# Mutating a minibinder against baseplate assembly protein W

The target is baseplate assembly protein W: MSGRGNTTTEPTNGVNMLGMDRNTGKPLSGVDHICQSIVDILTTPLGTRVMLPEYGSKLFDLVDNPTDPSLAMRIMMESAGAIARWEPRVRIDRINVLAVDIGKITILIIATDIETQQRLEFNNMELIF

The starting binder is: DEDFSKKELKELLKRIAEFFGLKIPEEEFDKMVEKIAKALGDPEKRRKFMKDLEEEFEELKEAIEAR

In silico complex, binder last:
Amino acid sequence: MSGRGNTTTEPTNGVNMLGMDRNTGKPLSGVDHICQSIVDILTTPLGTRVMLPEYGSKLFDLVDNPTDPSLAMRIMMESAGAIARWEPRVRIDRINVLAVDIGKITILIIATDIETQQRLEFNNMELIF
Amino acid sequence: DEDFSKKELKELLKRIAEFFGLKIPEEEFDKMVEKIAKALGDPEKRRKFMKDLEEEFEELKEAIEAR
């Protein structure tokens, strides 16, 4: 079963399913694209995209107060909501806040690709603000 | 009144987790509730936190459905 790793970037895919990969002038939209999308969503403050001011998340505001004891729950909720709103390819199954420092959040995200039902594990996602 | 706030907070956290499909063990809910309640010892801060959290949750639900 093709899960994570280099499956989307390696020619181990079947010719019929992924023949287009061998002529790629562009990266595939696999797990790496989803990871980049999630990082971009979570690290983009609301209002930053002039053409799409609702894009992003409120995490930037939360990281200013790293000593807030309610912070982990707020990060979890905001992350789940922002991903649900802006990354329709996945469903979030679990979010763990591993660390919060000034300007940096480290989280674990377990998700399911909705189309393939593939389990996606982002075990140590570092969000830099 | 502190016991009331913890019970209400736990129920809200469970509703949020259920909506997003997050599987969170019961003991982790208890840990989150204890940490938050301890830090928000002031009943007014707990009430405001609960109100703000519920409003954020409802806004996210609406934004997801409007998408």
């Amino acid at each position: 079963m093709s899960g994570r790793g280099n499956t989307t970037t390696e020619p181990t895919n079947g010719v019929n399913m992924l023949g287009m990969d061998r002529n790629t002038g562009k990266p595939l939209s696999g797990v790496d694209h989803i990871c980049q999308s999630i990082v971009d969503i979570l690290t983009t403050p609301l209002g930053t995209r002039v053409m799409l001011p609702e894009y992003g998340s409120k995490l930037f505001d939360l990281v200013d107060n790293p000593t807030d004891p309610s912070l982990a729950m707020r990060i979890m909720m905001e992350s789940a909501g922002a991903i649900a709103r802006w990354e329709p390819r996945v469903r979030i199954d679990r979010i763990n806040v591993l660390a919060v420092d000034i300007g940096k959040i480290t989280i674990l995200i377990i998700a399911t690709d909705i189309e393939t039902q593939q389990r996606l594990e982002f075990n140590n996602m570092e969000l830099i603000f | 009144d502190e016991d009331f706030s913890k019970k209400e907070l736990k129920e809200l956290l469970k509703r949020i987790a259920e909506f997003f499909g997050l599987k969170i063990p019961e003991e982790e809910f208890d840990k989150m509730v204890e940490k938050i309640a301890k830090a928000l010892g002031d009943p007014e801060k707990r009430r405001k936190f609960m109100k703000d959290l519920e409003e954020e949750f409802e806004e996210l639900k609406e934004a997801i459905e409007a998408r």

All structures and binding changes here are computed predictions, not measurements.

## Mutant 1

The binder's Leu13 rests on target Met73, and its Phe20 covers target Ala80 and Gly81. Is phenylalanine in place of Leu13, with serine in place of Phe20, likely to strengthen binding?

No, it probably weakens it, and the starting design remains the incumbent. No reliable bound arrangement emerges. Alanine and glycine leave room for a broad ring on the target helix, and serine is probably too small and polar to fill it.

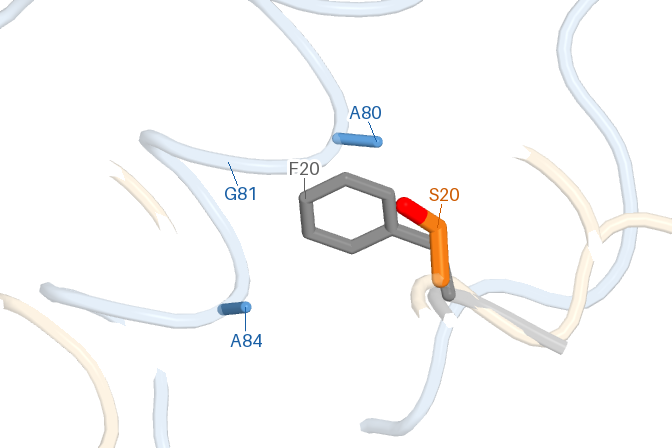
Serine (orange) in place of Phe20 (gray), overlaid on the incumbent's pose beside target Ala80, Gly81 and Ala84 (blue). In every panel, a dashed line is a polar contact in that particular model; the discussion ignores those that don't recur across predictions.

## Mutant 2

Binder Leu13, Ile36 and Ala39 touch target Met73, Ser70 and Pro69 respectively, while binder Arg67 hydrogen-bonds to the backbone of target Ala84 and Arg85. Would lysine in place of both Leu13 and Arg67, methionine in place of Ile36 and histidine in place of Ala39 give a better binder?

No, an equivalent one is predicted, so the incumbent stays. Lys13 still reaches target Met73, presumably through its hydrocarbon stem, but the other mutated positions largely let go. New packing by binder Phe49 and Leu53 may compensate.

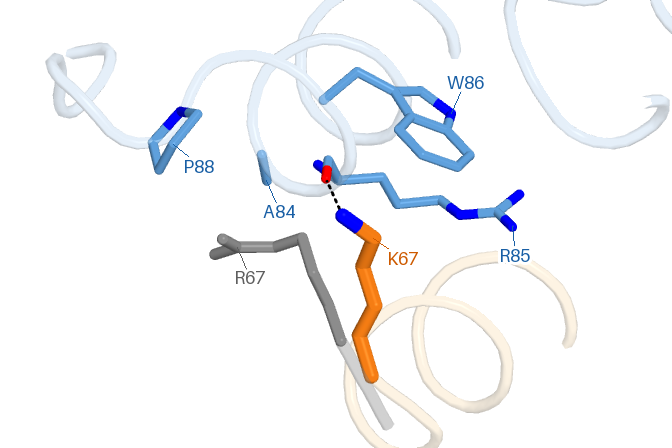
Lysine in place of Arg67, near target Ala84 and Arg85.

## Mutant 3

Binder Ile16 meets target Met73 and Met77, and Phe49 meets target Ser70 and Arg74. Binder Gly21 skims target Ile92 and Asp93, while Met50 has no lasting contact. How would histidine in place of Ile16, aspartate in place of Gly21, alanine in place of Phe49 and lysine in place of Met50 change engagement?

It is predicted to weaken, and the binder's placement becomes uncertain. Losing hydrophobic surface at positions 16 and 49 is a plausible cause.

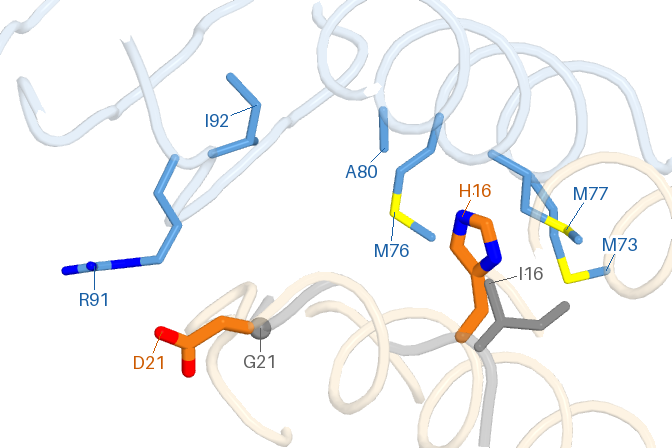
Histidine in place of Ile16 and aspartate in place of Gly21, with target Met73, Met77 and Ile92.

## Mutant 4

Binder Leu22 nestles against target Met76, Ile92 and Arg94, and Glu28 pairs with that arginine. Binder Ile64 touches target Ala84 and Arg85, while Asp52 has no regular partner. What happens to binding with glutamate in place of Leu22, glutamine in place of both Glu28 and Ile64, and leucine in place of Asp52?

Binding probably deteriorates. The modelled complex is unreliable, but placing a charge against hydrophobic residues and removing a salt bridge could both hurt.

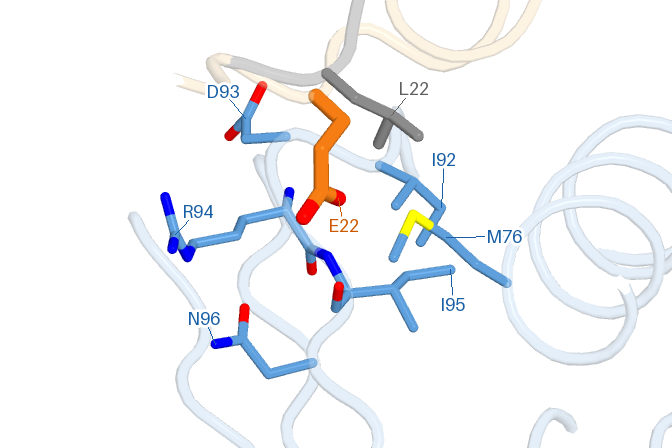
Glutamate in place of Leu22, overlaid on the incumbent's pose near target Met76, Ile92 and Arg94.

## Mutant 5

Binder Leu53 and Leu60 share target Met77, Ala63 touches target Arg85, and Glu28 pairs with target Arg94. Are arginine in place of Glu28, valine in place of Leu53, phenylalanine in place of Leu60 and glutamate in place of Ala63 likely to strengthen binding?

No, they probably weaken it, leaving no dependable docking. Arg28 may repel target Arg94, and resizing both leucines may disturb the fit around target Met77.

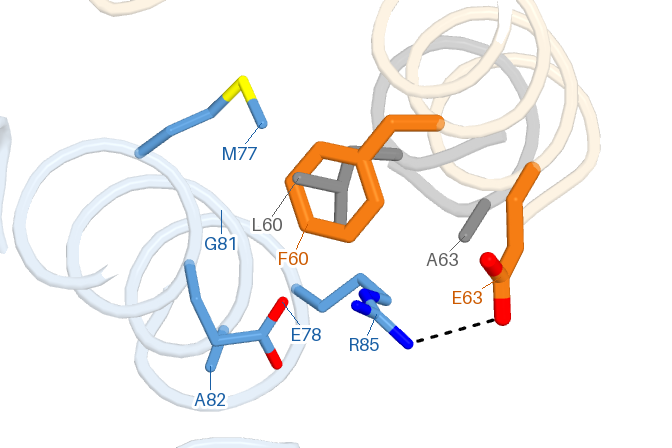
Phenylalanine in place of Leu60 and glutamate in place of Ala63, near target Met77, Gly81 and Arg85.

## Mutant 6

Pro25, in a binder loop, grazes target Arg94, and Ile64, in the third helix, meets target Ala84 and Arg85. Would glutamate in place of Pro25 and proline in place of Ile64 give a better binder?

No, a worse one is predicted, with no clear bound position. Proline cannot donate a backbone hydrogen bond, so it may disrupt the end of that helix.

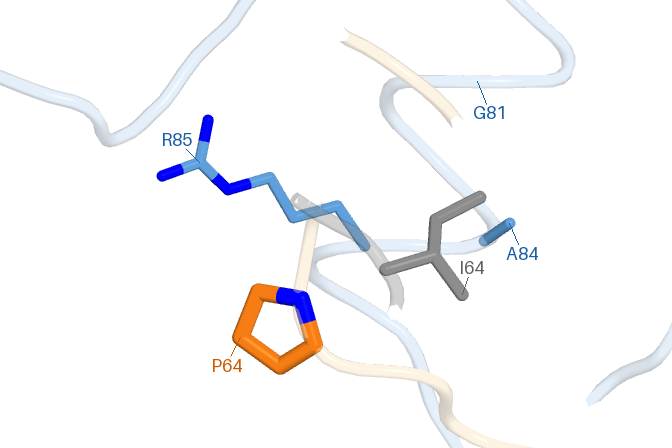
Proline in place of Ile64, overlaid on the incumbent's pose near target Ala84 and Arg85.

## Mutant 7

Binder Phe20 lies over target Ala80 and Gly81, and Pro25 just reaches target Arg94. How would tyrosine in place of Phe20 and isoleucine in place of Pro25 change engagement?

It is expected to weaken, and the new contacts are uncertain. Tyrosine's hydroxyl may suit this nonpolar patch poorly, although losing proline's rigidity could also matter.

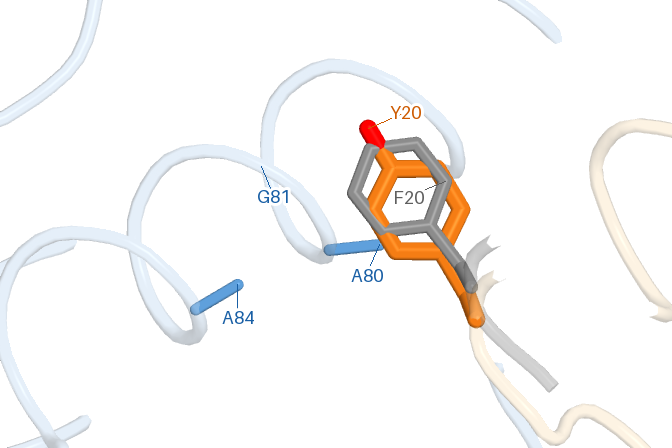
Tyrosine in place of Phe20, beside target Ala80, Gly81 and Ala84.

## Mutant 8

Met32, in the binder's second helix, leans on target Met73 and Met76, while Phe20 covers target Ala80 and Gly81. What happens to binding with histidine in place of Phe20 and valine in place of Met32?

Binding probably deteriorates, with no convincing complex. A smaller, more polar ring at position 20 is the likelier culprit, though neither mutation is tested alone.

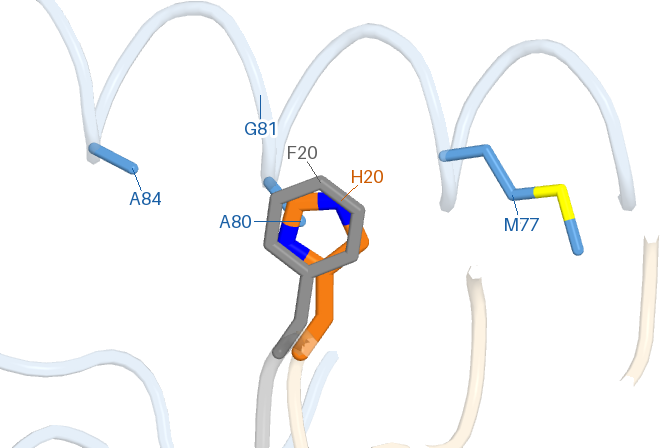
Histidine in place of Phe20, near target Met77, Ala80 and Gly81.

## Mutant 9

Binder Leu13 touches target Met73, and Met32 touches target Met73 and Met76. Is valine in place of Leu13, with isoleucine in place of Met32, likely to strengthen binding?

No, the pair is probably neutral and is not kept. Val13 retains its contact, while Ile32 only brushes the two methionines and some packing elsewhere disappears. Close packing from position 32 appears dispensable.

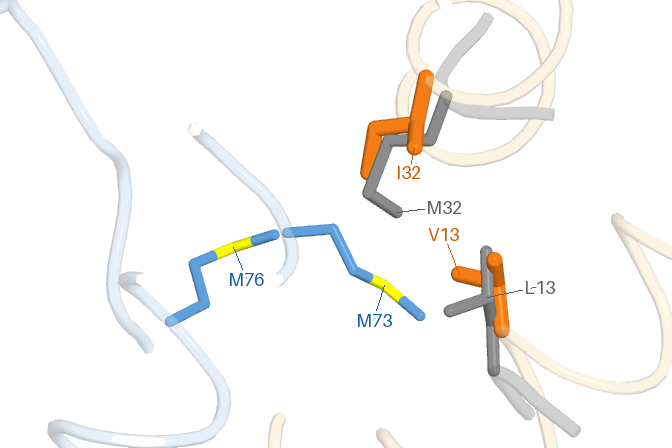
Isoleucine in place of Met32 and valine in place of Leu13, with target Met73 and Met76.

## Mutant 10

Binder Leu13, Phe20, Leu22 and Ile64 cover a surface that includes target Met73, Ala80, Ile92 and Ala84. Would glutamine in place of both Leu13 and Leu22, with serine in place of both Phe20 and Ile64, give a better binder?

No, the prediction is a worse binder that cannot be placed reliably. These polar side chains probably gain too little from leaving water to cover a largely nonpolar surface.

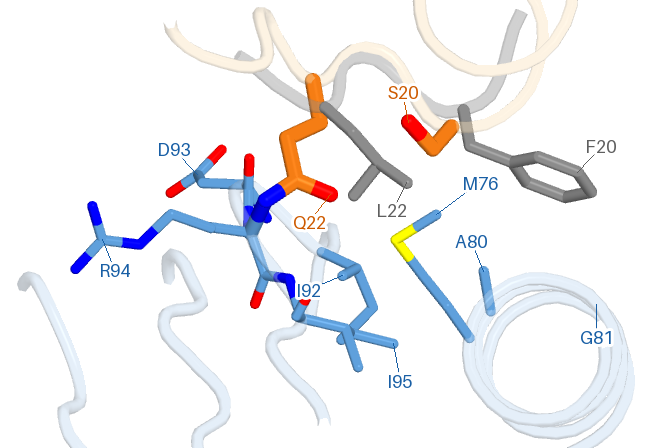
Glutamine in place of Leu22 and serine in place of Phe20, near target Met76, Ala80 and Ile92.

## Mutant 11

Binder Leu13 touches target Met73, while Ile24 and Lys35 skim target Met76 and Pro69 respectively. Binder Glu56 pairs with target Arg74 and touches target Met77. How would phenylalanine in place of Leu13, leucine in place of Ile24, methionine in place of Lys35 and aspartate in place of Glu56 change engagement?

Predicted engagement is about unchanged, so the incumbent stays. Leu24 settles onto target Met76, while Asp56 keeps the salt bridge but loses target Met77, perhaps an even trade. Phe13 still meets target Met73, suggesting that serine caused mutant 1's setback.

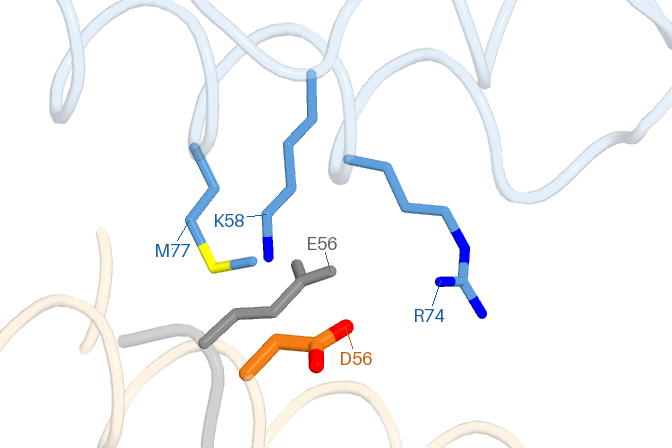
Aspartate in place of Glu56, with target Lys58, Arg74 and Met77.

## Mutant 12

Binder Ile24 and Pro25 graze target Met76 and Arg94 respectively, Leu53 touches target Met77, and Ile64 meets target Ala84 and Arg85. What happens to binding with glutamate in place of both Ile24 and Ile64, aspartate in place of Pro25 and tyrosine in place of Leu53?

Binding probably deteriorates, and no trustworthy interface forms. Charged groups may be costly to bury where the isoleucines sat, or tyrosine may crowd target Met77.

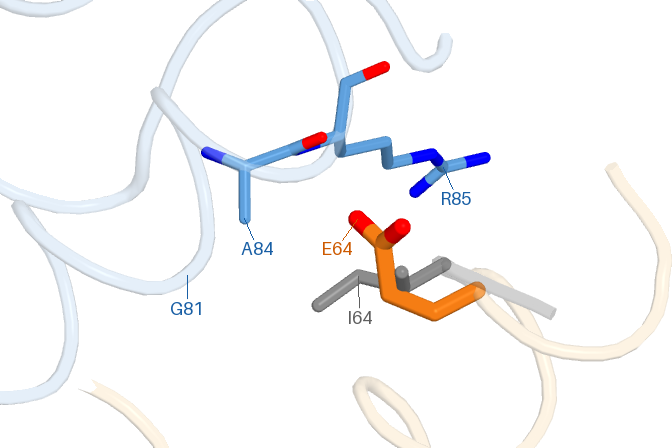
Glutamate in place of Ile64, overlaid on the incumbent's pose near target Ala84 and Arg85.

## Mutant 13

Binder Met32 contacts target Met73 and Met76, and Phe49 contacts target Ser70 and Arg74. Is glutamine in place of Met32, with leucine in place of Phe49, likely to strengthen binding?

Yes, the predicted gain is large, and this mutant becomes the incumbent. Gln32 merely brushes target Ala72 and Leu49 keeps only target Ser70, so their own contacts do not explain it. The binder may sit differently: its Lys23 gains a salt bridge to target Asp93, its Leu40 reaches target Pro69, and its Leu53 shifts from target Met77 to Arg74.

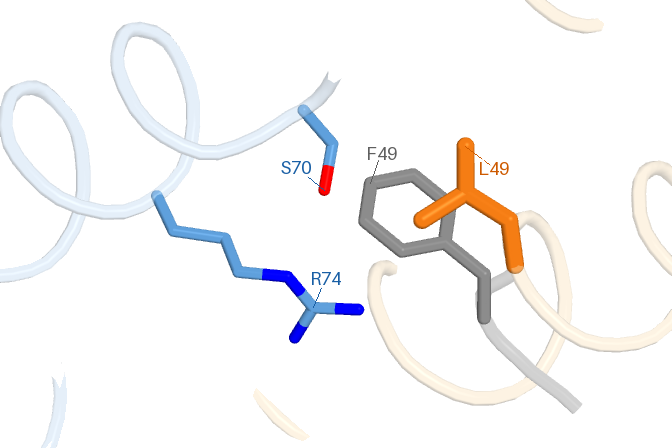
Leucine in place of Phe49, beside target Ser70 and Arg74.

## Mutant 14

Binder Phe20 covers target Ala80 and Gly81, and Leu60 now touches target Met77 and Glu78. Would aspartate in place of Phe20 and tryptophan in place of Leu60 give a better binder?

No, a far worse one is predicted, with no settled position. Aspartate probably strands a charge on the nonpolar patch, and tryptophan may be too bulky.

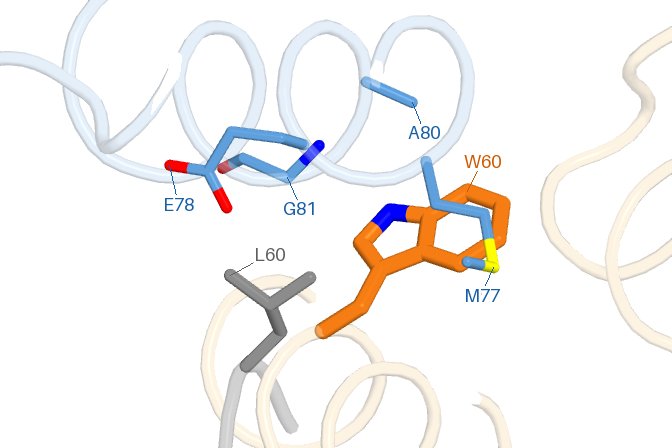
Tryptophan in place of Leu60, near target Met77, Glu78 and Gly81.

## Mutant 15

In the binder's loops, Leu22 touches target Met76 and Ile92, Ile24 grazes target Met76, and Leu40 meets target Pro69. Binder Ile64 now rests on target Gly81 and Arg85. How would methionine in place of Leu22, asparagine in place of Ile24, isoleucine in place of Leu40 and tyrosine in place of Ile64 change engagement?

It is predicted to strengthen greatly, and all four mutations enter the incumbent. Met22 spans target Met76, Ala80 and the strand from Ile92 to Ile95, while Asn24 hydrogen-bonds to the backbone of target Ile95. Ile40 keeps target Pro69, and Tyr64 meets target Ala84. Flexible methionine fitting between helix and strand, beside a new hydrogen bond, could explain the gain, though no mutation is isolated.

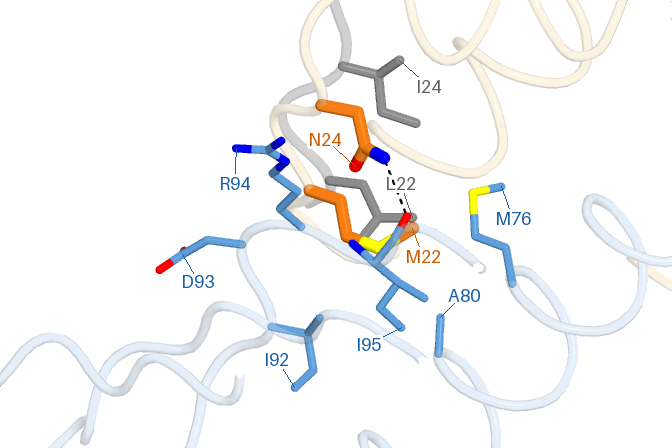
Methionine in place of Leu22 and asparagine in place of Ile24, with target Met76, Ile92, Arg94 and Ile95.

## Mutant 16

Binder Phe20 now covers target Ala80, Gly81 and Ala84, and Gln32 touches target Met73. Binder Glu28 engages target Arg94 and Asn96, and Glu56 engages target Arg74 and Met77. What happens to binding with glutamine in place of Phe20, tyrosine in place of Gln32, and aspartate in place of both Glu28 and Glu56?

Binding probably deteriorates sharply. Gln20 retains only target Ala80, Asp28 keeps only its salt bridge, and Asp56 disengages, although Tyr32 adds target Ala72 and Met76. Since mutant 11 tolerates Asp56, the lost ring and shorter reach at position 28 are stronger suspects.

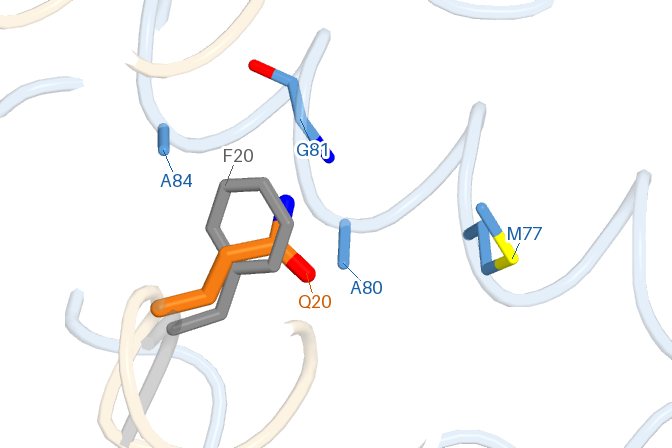
Glutamine in place of Phe20, near target Ala80, Gly81 and Ala84.

## Mutant 17

Binder Lys23 shares a backbone hydrogen bond with target Asp93, while Glu28 pairs with target Arg94 and hydrogen-bonds to target Asn96. Is tyrosine in place of both Lys23 and Glu28 likely to strengthen binding?

No, it probably weakens it. Tyr23 preserves the backbone bond. Tyr28 lies against target Asn96 and hydrogen-bonds to the backbone of target Val97, which apparently fails to make up for the lost salt bridge.

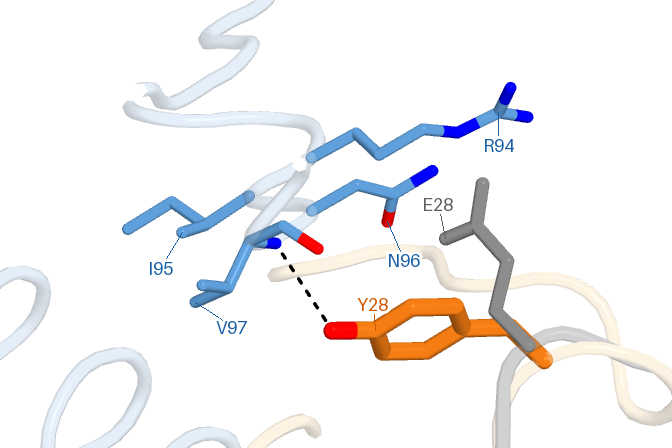
Tyrosine in place of Glu28, with target Arg94, Asn96 and Val97.

## Mutant 18

Binder Glu28 holds target Arg94 and Asn96, and Tyr64 rests on target Ala84. Would threonine in place of Glu28 and isoleucine in place of Tyr64 give a better binder?

No, a far worse one is expected. Thr28 scarcely reaches target Asn96, and Ile64 meets target Gly81 instead of Ala84. Binder Asn24 loses its bond to target Ile95, and binder Glu59 its salt bridge to target Lys58. Short, uncharged threonine probably loosens the hold on the strand, though removing tyrosine may contribute.

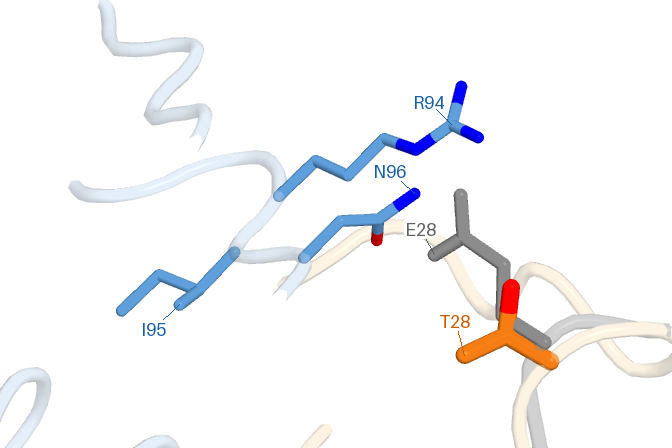
Threonine in place of Glu28, near target Arg94, Ile95 and Asn96.

## What this target wants from a binder

Mutant 15, which also carries mutant 13's mutations, is the best design and is predicted to bind far better than the start: DEDFSKKELKELLKRIAEFFGMKNPEEEFDKQVEKIAKAIGDPEKRRKLMKDLEEEFEELKEAYEAR

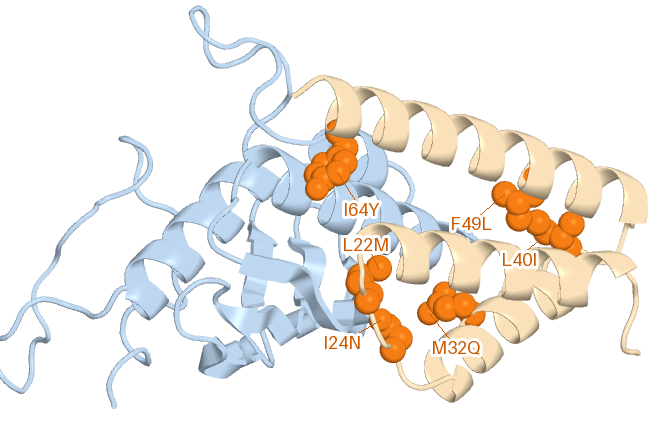
The final complex, with the target pale blue, the binder pale orange and side chains that differ from the start as orange spheres.

Along the target helix, the predictions favor hydrophobic cover, especially binder Phe20 over target Ala80, Gly81 and Ala84, with binder Ile16 and Leu60 against target Met77. At the target strand, they favor flexible methionine at binder position 22, hydrogen-bonding asparagine at 24, and glutamate at 28, which reaches both target Arg94 and Asn96. Binder Gln32 with Leu49 is favored as a pair, and Tyr64 as part of a group. Position 13 appears tolerant, with varied side chains reaching target Met73.

The predictions argue against replacing binder Phe20, even with tyrosine, and against shortening Glu28 or removing its negative charge. They also disfavor glutamate or glutamine at 22, and proline, serine, glutamine or glutamate at 64. Every mutant combines mutations, so these preferences for single positions remain inferences.